# Fitting a nanobody to a charged edge of a transthyretin-like protein

The site on this transthyretin-like family protein from *Mesorhabditis belari* mixes long, charged side chains with nonpolar groups along strands, loops and a short helix. A binder must compensate for the water it strips from those charges while fitting closely against their nonpolar neighbours. Nothing was assayed: all structures and effects on binding were predicted by a model.

Target: MRIQFFIVAFLLAVQPVTTSNQAIRIAGKLLCSGKSITGRVHLKSGSNFLTRGTLKDVRTEPDGRFELSWSSRWFNWPVAEPKLSIYTDCVVKECRRESKFPLSESNFTSGTEAQLIDLGDIEIRALRWVRYCNYEKGDLT

Starting nanobody: QVQLQESGGGLVQPGGSLRLSCAASGSSISDYNLGWYRQPPGKQREWVATIDDEGEKDYADSVKGRFAISRDNAKNTVYLQMNDLKPEDTAVYYCNAHTDRSQSWGQGTQVTVSS

Co-folded model of the target and the binder:
Amino acid sequence: MRIQFFIVAFLLAVQPVTTSNQAIRIAGKLLCSGKSITGRVHLKSGSNFLTRGTLKDVRTEPDGRFELSWSSRWFNWPVAEPKLSIYTDCVVKECRRESKFPLSESNFTSGTEAQLIDLGDIEIRALRWVRYCNYEKGDLT
Amino acid sequence: QVQLQESGGGLVQPGGSLRLSCAASGSSISDYNLGWYRQPPGKQREWVATIDDEGEKDYADSVKGRFAISRDNAKNTVYLQMNDLKPEDTAVYYCNAHTDRSQSWGQGTQVTVSS
Repeated sequence: MRIQFFIVAFLLAVQPVTTSNQAIRIAGKLLCSGKSITGRVHLKSGSNFLTRGTLKDVRTEPDGRFELSWSSRWFNWPVAEPKLSIYTDCVVKECRRESKFPLSESNFTSGTEAQLIDLGDIEIRALRWVRYCNYEKGDLT
Repeated sequence: QVQLQESGGGLVQPGGSLRLSCAASGSSISDYNLGWYRQPPGKQREWVATIDDEGEKDYADSVKGRFAISRDNAKNTVYLQMNDLKPEDTAVYYCNAHTDRSQSWGQGTQVTVSS
């Protein structure tokens, strides 16, 4: 009789996974050698197999400005190792330049709203980069 | 993780020289891409120079030929040699260190070029 109370109480202590939305809102302006440049900006989540990928992407305006807003759906994995992948033709002869701008998990807020984080002018030549050749016509411009 | 501390700023006359230093602590800078940025009065911060982990250097056009970036991984320090300084070089200068996963900024050092 009394042993069953311990078993029942233990099973009833199931805590639901706390779900929280994550949100981010970022603006910036792309520069190549101090002059505005157009490109594509991808918000990416890190290297984890389950969370890896592009969360959102935008094209810049003709003057190189961009604004990117994203929020998670109602049951998502936490964002890990967030970054911007920025695709331009800054100082490359062939293919595109994939530049990386690291972000922090602390740039994301709980809930569906985020204050604007203005990154200011982003000089592509100052960023770590690799040559990127695996794209379709028009995808990155 | 890596903490950055700039030094060497000050007041200098046009045509003069300064050497900025940025000492890193908390971890080695060997794997970092290192750079200098500046924020002129009333303007947004702008890129000045970068030196990657292989020692390759790049400069903004406005400072090319006048400024020289270098790194000393053994001293965990990055430098900016500034020659032929002009009034438009007046700014707070910031050191930056980054990898694919993180970046860190120093607190800045004031450089004022005035006659």

Numbering runs sequentially along each chain, without an antibody scheme. Every replacement was made in the binder, on the best design so far.

## 1. Y32R+N33A+R101F

In CDR1, Y32 grazed the target's R128 and N33 packed against it; R101 in CDR3 brushed the target's E81, P102 and L103. The predicted effect on binding was negative. No reliable pose emerged. Trimming N33 while placing a positive charge near the target's arginine may have contributed.

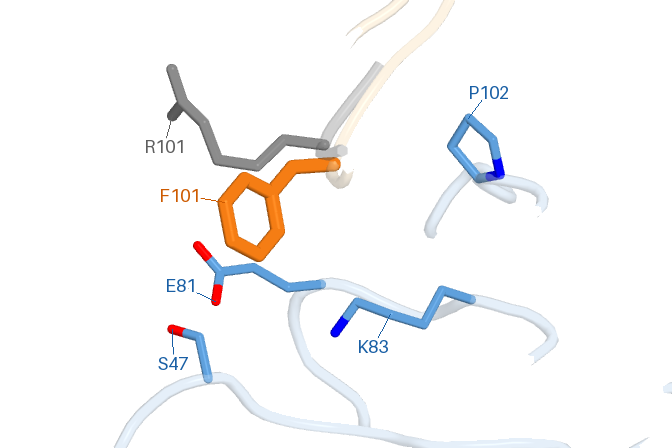
R101F near the target's E81, K83 and P102, with the old side chain gray, the new one orange and target residues blue. Dashes in these pictures mark polar contacts in a single prediction; the description keeps to bonds found in a majority of the models.

## 2. R101L+S102R

R101 and S102 both lay lightly against the target's P102. The variant was dropped, with much worse predicted binding. It could not be placed confidently, and such faint original contacts did not explain the loss.

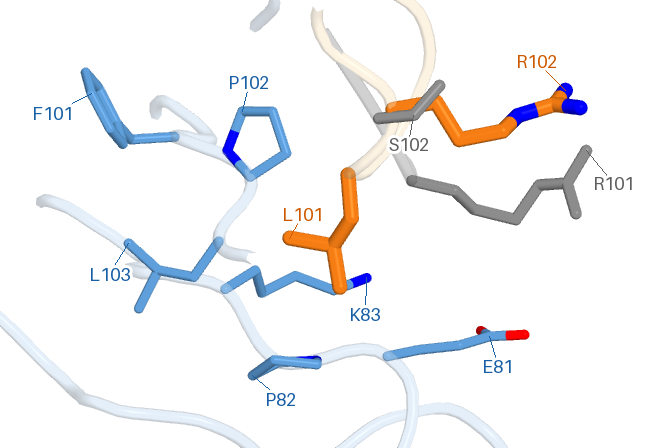
R101L+S102R overlaid on the earlier pose, near the target's E81, F101, P102 and L103.

## 3. D58S+T99Q+S102Q

D58 in CDR2 formed a salt bridge with the target's R125. T99 skimmed the target's P102 and R128, and S102 only that proline. After these replacements, predicted affinity was far lower. The pose was uncertain; either the lost bridge or the longer glutamines could have been responsible.

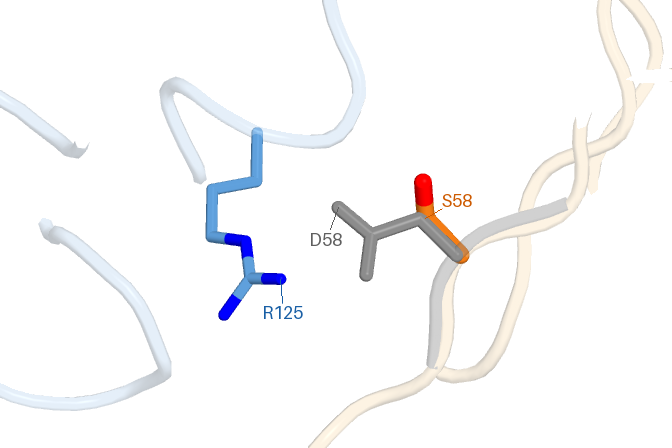
D58S overlaid on the earlier pose, beside the target's R125.

## 4. D58S+T99S

The same bridge from D58 to the target's R125 was removed, while the lightly touching T99 lost a methyl group. Carrying this pair, the binder was predicted to bind better than the best design so far, and both serines were kept.

Neither serine made much contact, but their neighbours shifted. N33 gained a hydrogen bond to the backbone of the target's L127, T50 packed on the target's A126, and D100 bridged to the target's R128. W47's packing and H98's hydrogen bond to that alanine were lost. Smaller side chains may have let the binder settle differently. The D58 bridge appeared dispensable, casting suspicion on the glutamines of step 3.

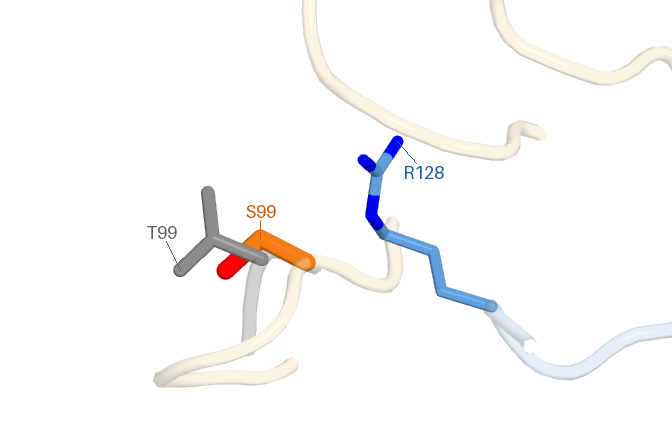
T99S beside the target's R128.

## 5. D31Y+H98Y+Q103Y

D31 hydrogen-bonded through its backbone to the target's R128. H98 and Q103 packed on the target's F101, and H98 also on its L127. In this variant, predicted recognition of the target was much poorer.

Y98 and Y103 packed broadly and reached the target's backbone, Y98 at K100 and Y103 at D121 and E123. However, Y31 scarcely met the target's R128, N33 lost its hydrogen bond and packing, and T50 left the target's A126. The new CDR3 contacts apparently did not make up for the loosened CDR1.

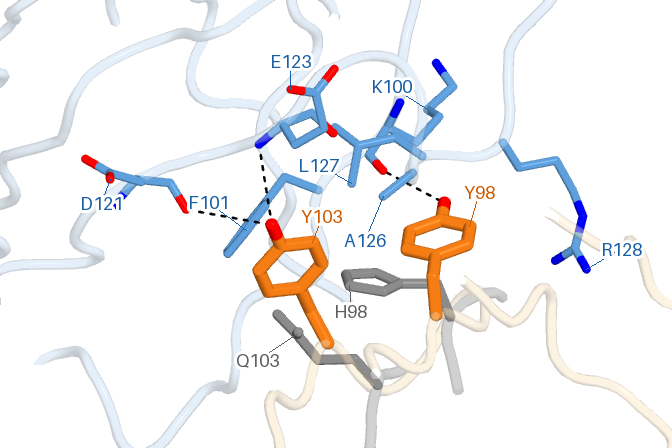
H98Y+Q103Y among the target's K100, F101, D121, E123 and L127.

## 6. D31N+H98Y+D100E

D31 and D100 both held the target's R128, while H98 rested on its F101 and L127. The modelled effect on binding was strongly negative. No dependable pose was found. Neutralizing one acid and lengthening another may have upset the arrangement around the arginine.

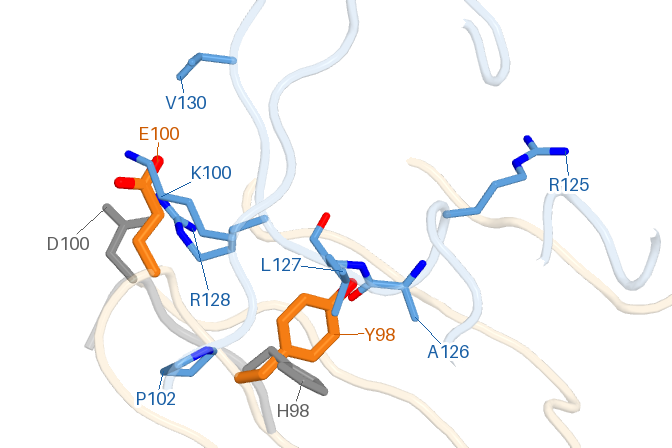
H98Y+D100E overlaid on the earlier pose, near the target's K100, L127 and R128.

## 7. T50W+D53W+D100W

T50 packed on the target's A126, and D53 and D100 formed salt bridges with its R128. This variant was set aside, predicted to bind far worse. Its placement was unresolved. Tryptophans cannot balance an arginine's charge, and their bulk probably crowded the interface.

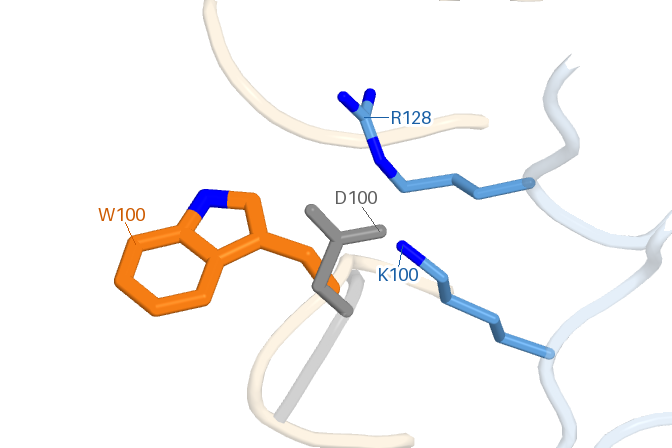
D100W overlaid on the earlier pose, near the target's K100 and R128.

## 8. H98Y+R101T+Q103Y

H98 and Q103 packed on the target's F101, H98 also touched its L127, and R101 now bridged to its E81. After these replacements, predicted affinity was much higher, and all three were carried forward.

Y98 covered the target's F101, A126 and L127, and Y103 its F101 and P102, nonpolar surfaces well suited to aromatic rings. T101 made only glancing contact. N33 added a hydrogen bond to the backbone of the target's A126, and D100 packed on the target's R128. The same tyrosines had appeared in step 5, so retaining D31, introducing T101, or both probably made the difference.

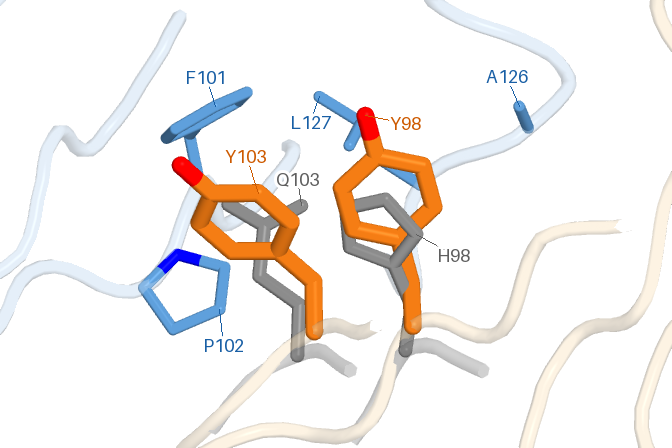
H98Y+Q103Y against the target's F101, P102, A126 and L127.

## 9. D100L+S102M

D100 now bridged to both K100 and R128 of the target, whereas S102 only grazed its P102. With this pair, the binder was expected to bind far worse than the best design so far. No convincing pose formed. Leucine resembles aspartate in shape but would leave both positive charges without that partner.

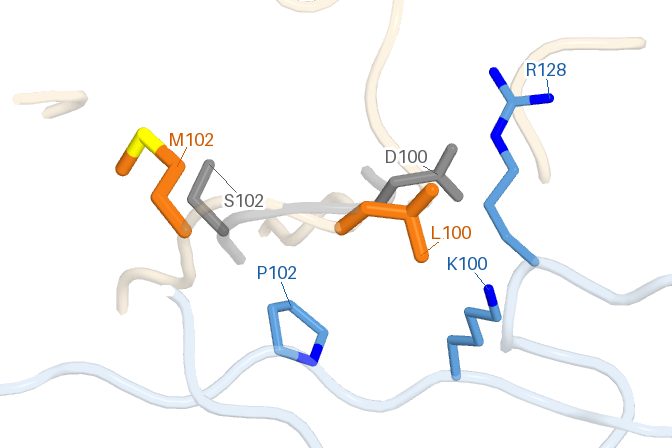
D100L+S102M near the target's K100, P102 and R128.

## 10. N33T+Y98H

N33 hydrogen-bonded to the target's backbone at A126 and L127, and Y98 packed on both residues and on the target's F101. Computed recognition of the target was much poorer.

T33 still packed on the target's R128 but made neither hydrogen bond. H98 bonded to the target's backbone at K100 and R128 while losing the packing on F101 and A126. A new bridge from D52 to the target's K93 did not compensate. The amide's reach and the larger ring may both have mattered.

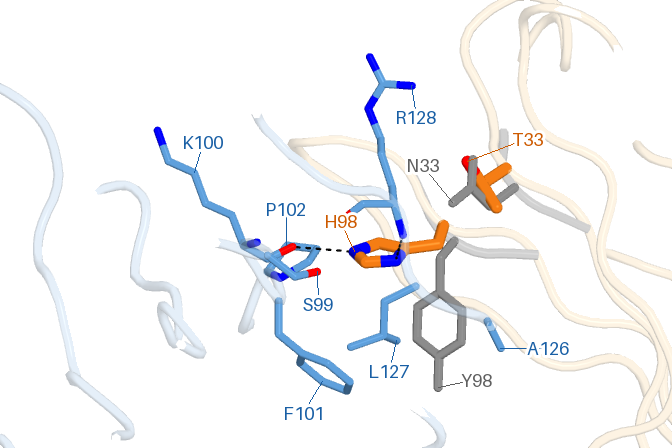
N33T+Y98H near the target's K100, F101, A126, L127 and R128.

## 11. D31N+S99T

D31's backbone bonded to the target's R128, which S99 touched only lightly. The predicted effect on binding was sharply negative. There was no trustworthy pose. Asparagine could have kept a backbone bond, so the contacts offered little explanation; the lost charge or restored methyl group may have mattered.

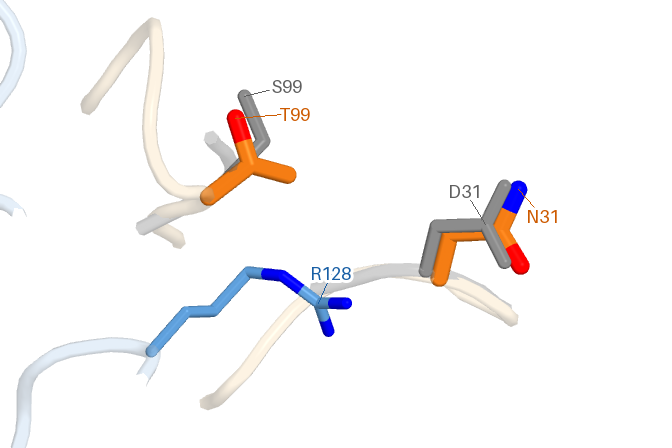
D31N+S99T overlaid on the earlier pose, beside the target's R128.

## 12. T50Y+Y98L

T50 and Y98 both met the target's A126, with Y98 extending over its F101 and L127. The variant was discarded for far weaker predicted binding. Its pose remained uncertain. Tyrosine may have overfilled position 50, or leucine covered too little at 98.

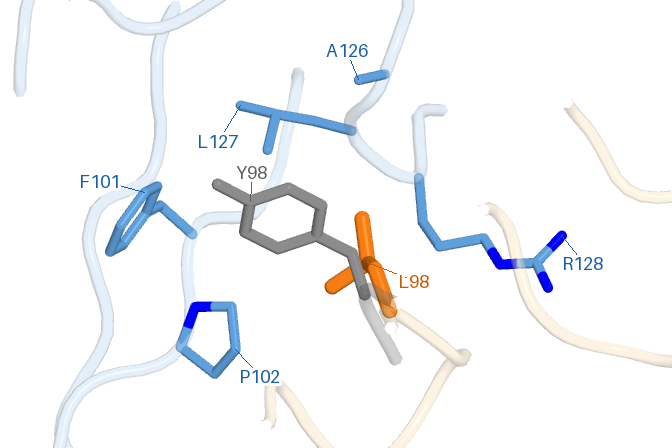
Y98L near the target's F101, A126 and L127.

## 13. S58R+Y98T+Y103F

S58 sat loosely by the target's R125, and both tyrosines packed on its F101. After the replacements, modelled affinity was far lower. No pose was credible. Repulsion between arginines and the missing ring at 98 were plausible causes, leaving the value of Y103's hydroxyl unknown.

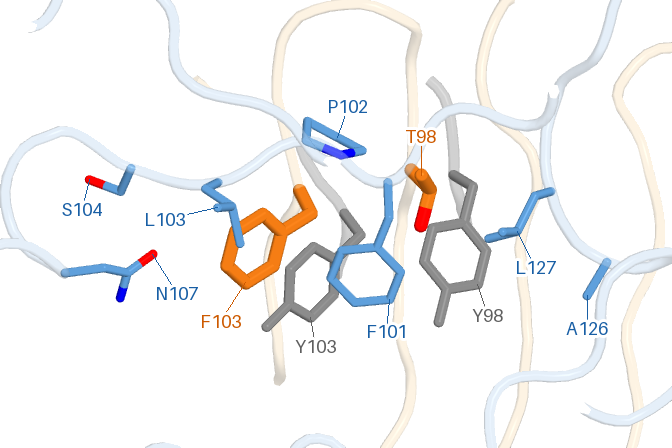
Y98T+Y103F near the target's F101, P102, A126 and L127.

## 14. T50K+Y103E

T50 lay against the target's A126, and Y103 against its F101 and P102. Bearing these charges, the binder was predicted to bind much worse than the best design so far. It lacked a reliable pose, perhaps because both charged groups faced nonpolar surfaces.

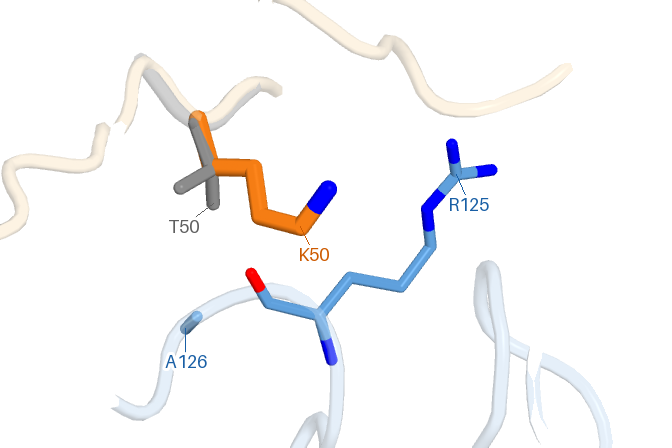
T50K overlaid on the earlier pose, near the target's R125 and A126.

## 15. S99D+D100Q

S99 brushed the target's P102 and R128, while D100 paired with its K100 and R128. Predicted recognition was far poorer. The complex could not be modelled confidently. An acid moved one position along may have been unable to reproduce those bridges.

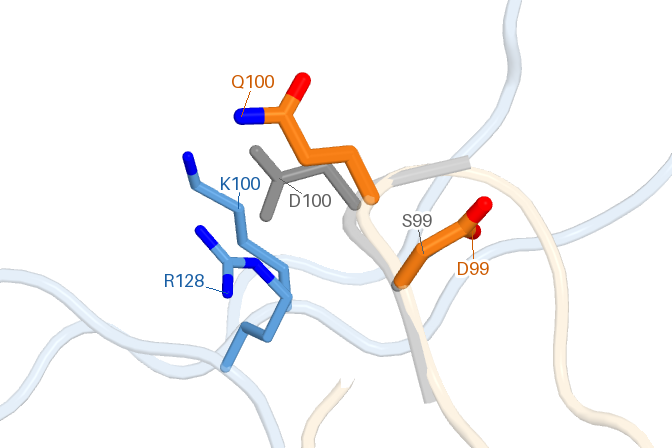
S99D+D100Q overlaid on the earlier pose, near the target's K100 and R128.

## 16. N33D+S99F+S102G

N33 bonded to the target's backbone at A126 and L127, while both serines skimmed its P102. The computed effect on binding was strongly negative. No firm pose emerged. Aspartate lacks asparagine's hydrogen-bond donor, phenylalanine adds bulk and glycine loosens a loop; any could have contributed.

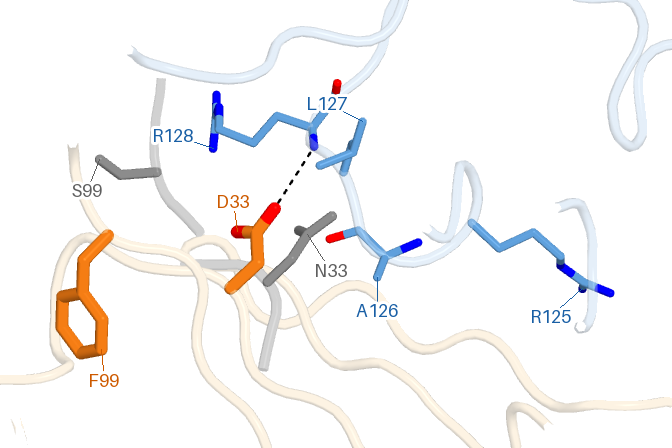
N33D+S99F near the target's R125, A126, L127 and R128.

## What this target wants

The best design came from step 8 and carried D58S+H98Y+T99S+R101T+Q103Y. It had a confidently modelled interface and was predicted to bind far better than the starting nanobody.

Final nanobody: QVQLQESGGGLVQPGGSLRLSCAASGSSISDYNLGWYRQPPGKQREWVATIDDEGEKSYADSVKGRFAISRDNAKNTVYLQMNDLKPEDTAVYYCNAYSDTSYSWGQGTQVTVSS

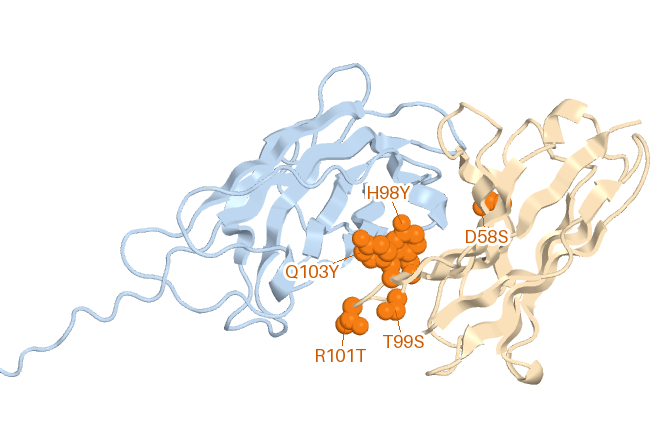
The final complex, with the target pale blue, the binder pale orange and side chains that differ from the start as orange spheres.

The predictions favored a polar cradle for the target's R128: salt bridges from D53 and D100, the latter also reaching the target's K100, and a backbone hydrogen bond from D31. Beside it, they favored an amide at 33 to bond with the target's backbone, and tyrosines at 98 and 103 to cover the target's F101, P102, A126 and L127. Compact T50 met the target's A126. In the framework, W47 packed on the target's S33 and E123, and D61 bridged to its K35.

Small polar residues at 58, 99, 101 and 102 suited the modelled fit. The predictions disfavored variants that altered the aspartates around the target's R128, replaced N33, shrank Y98, enlarged 50, 99 or 102, or put a charge at 103. Because replacements always came in groups, these preferences were inferred from combinations, and none was established for a single residue.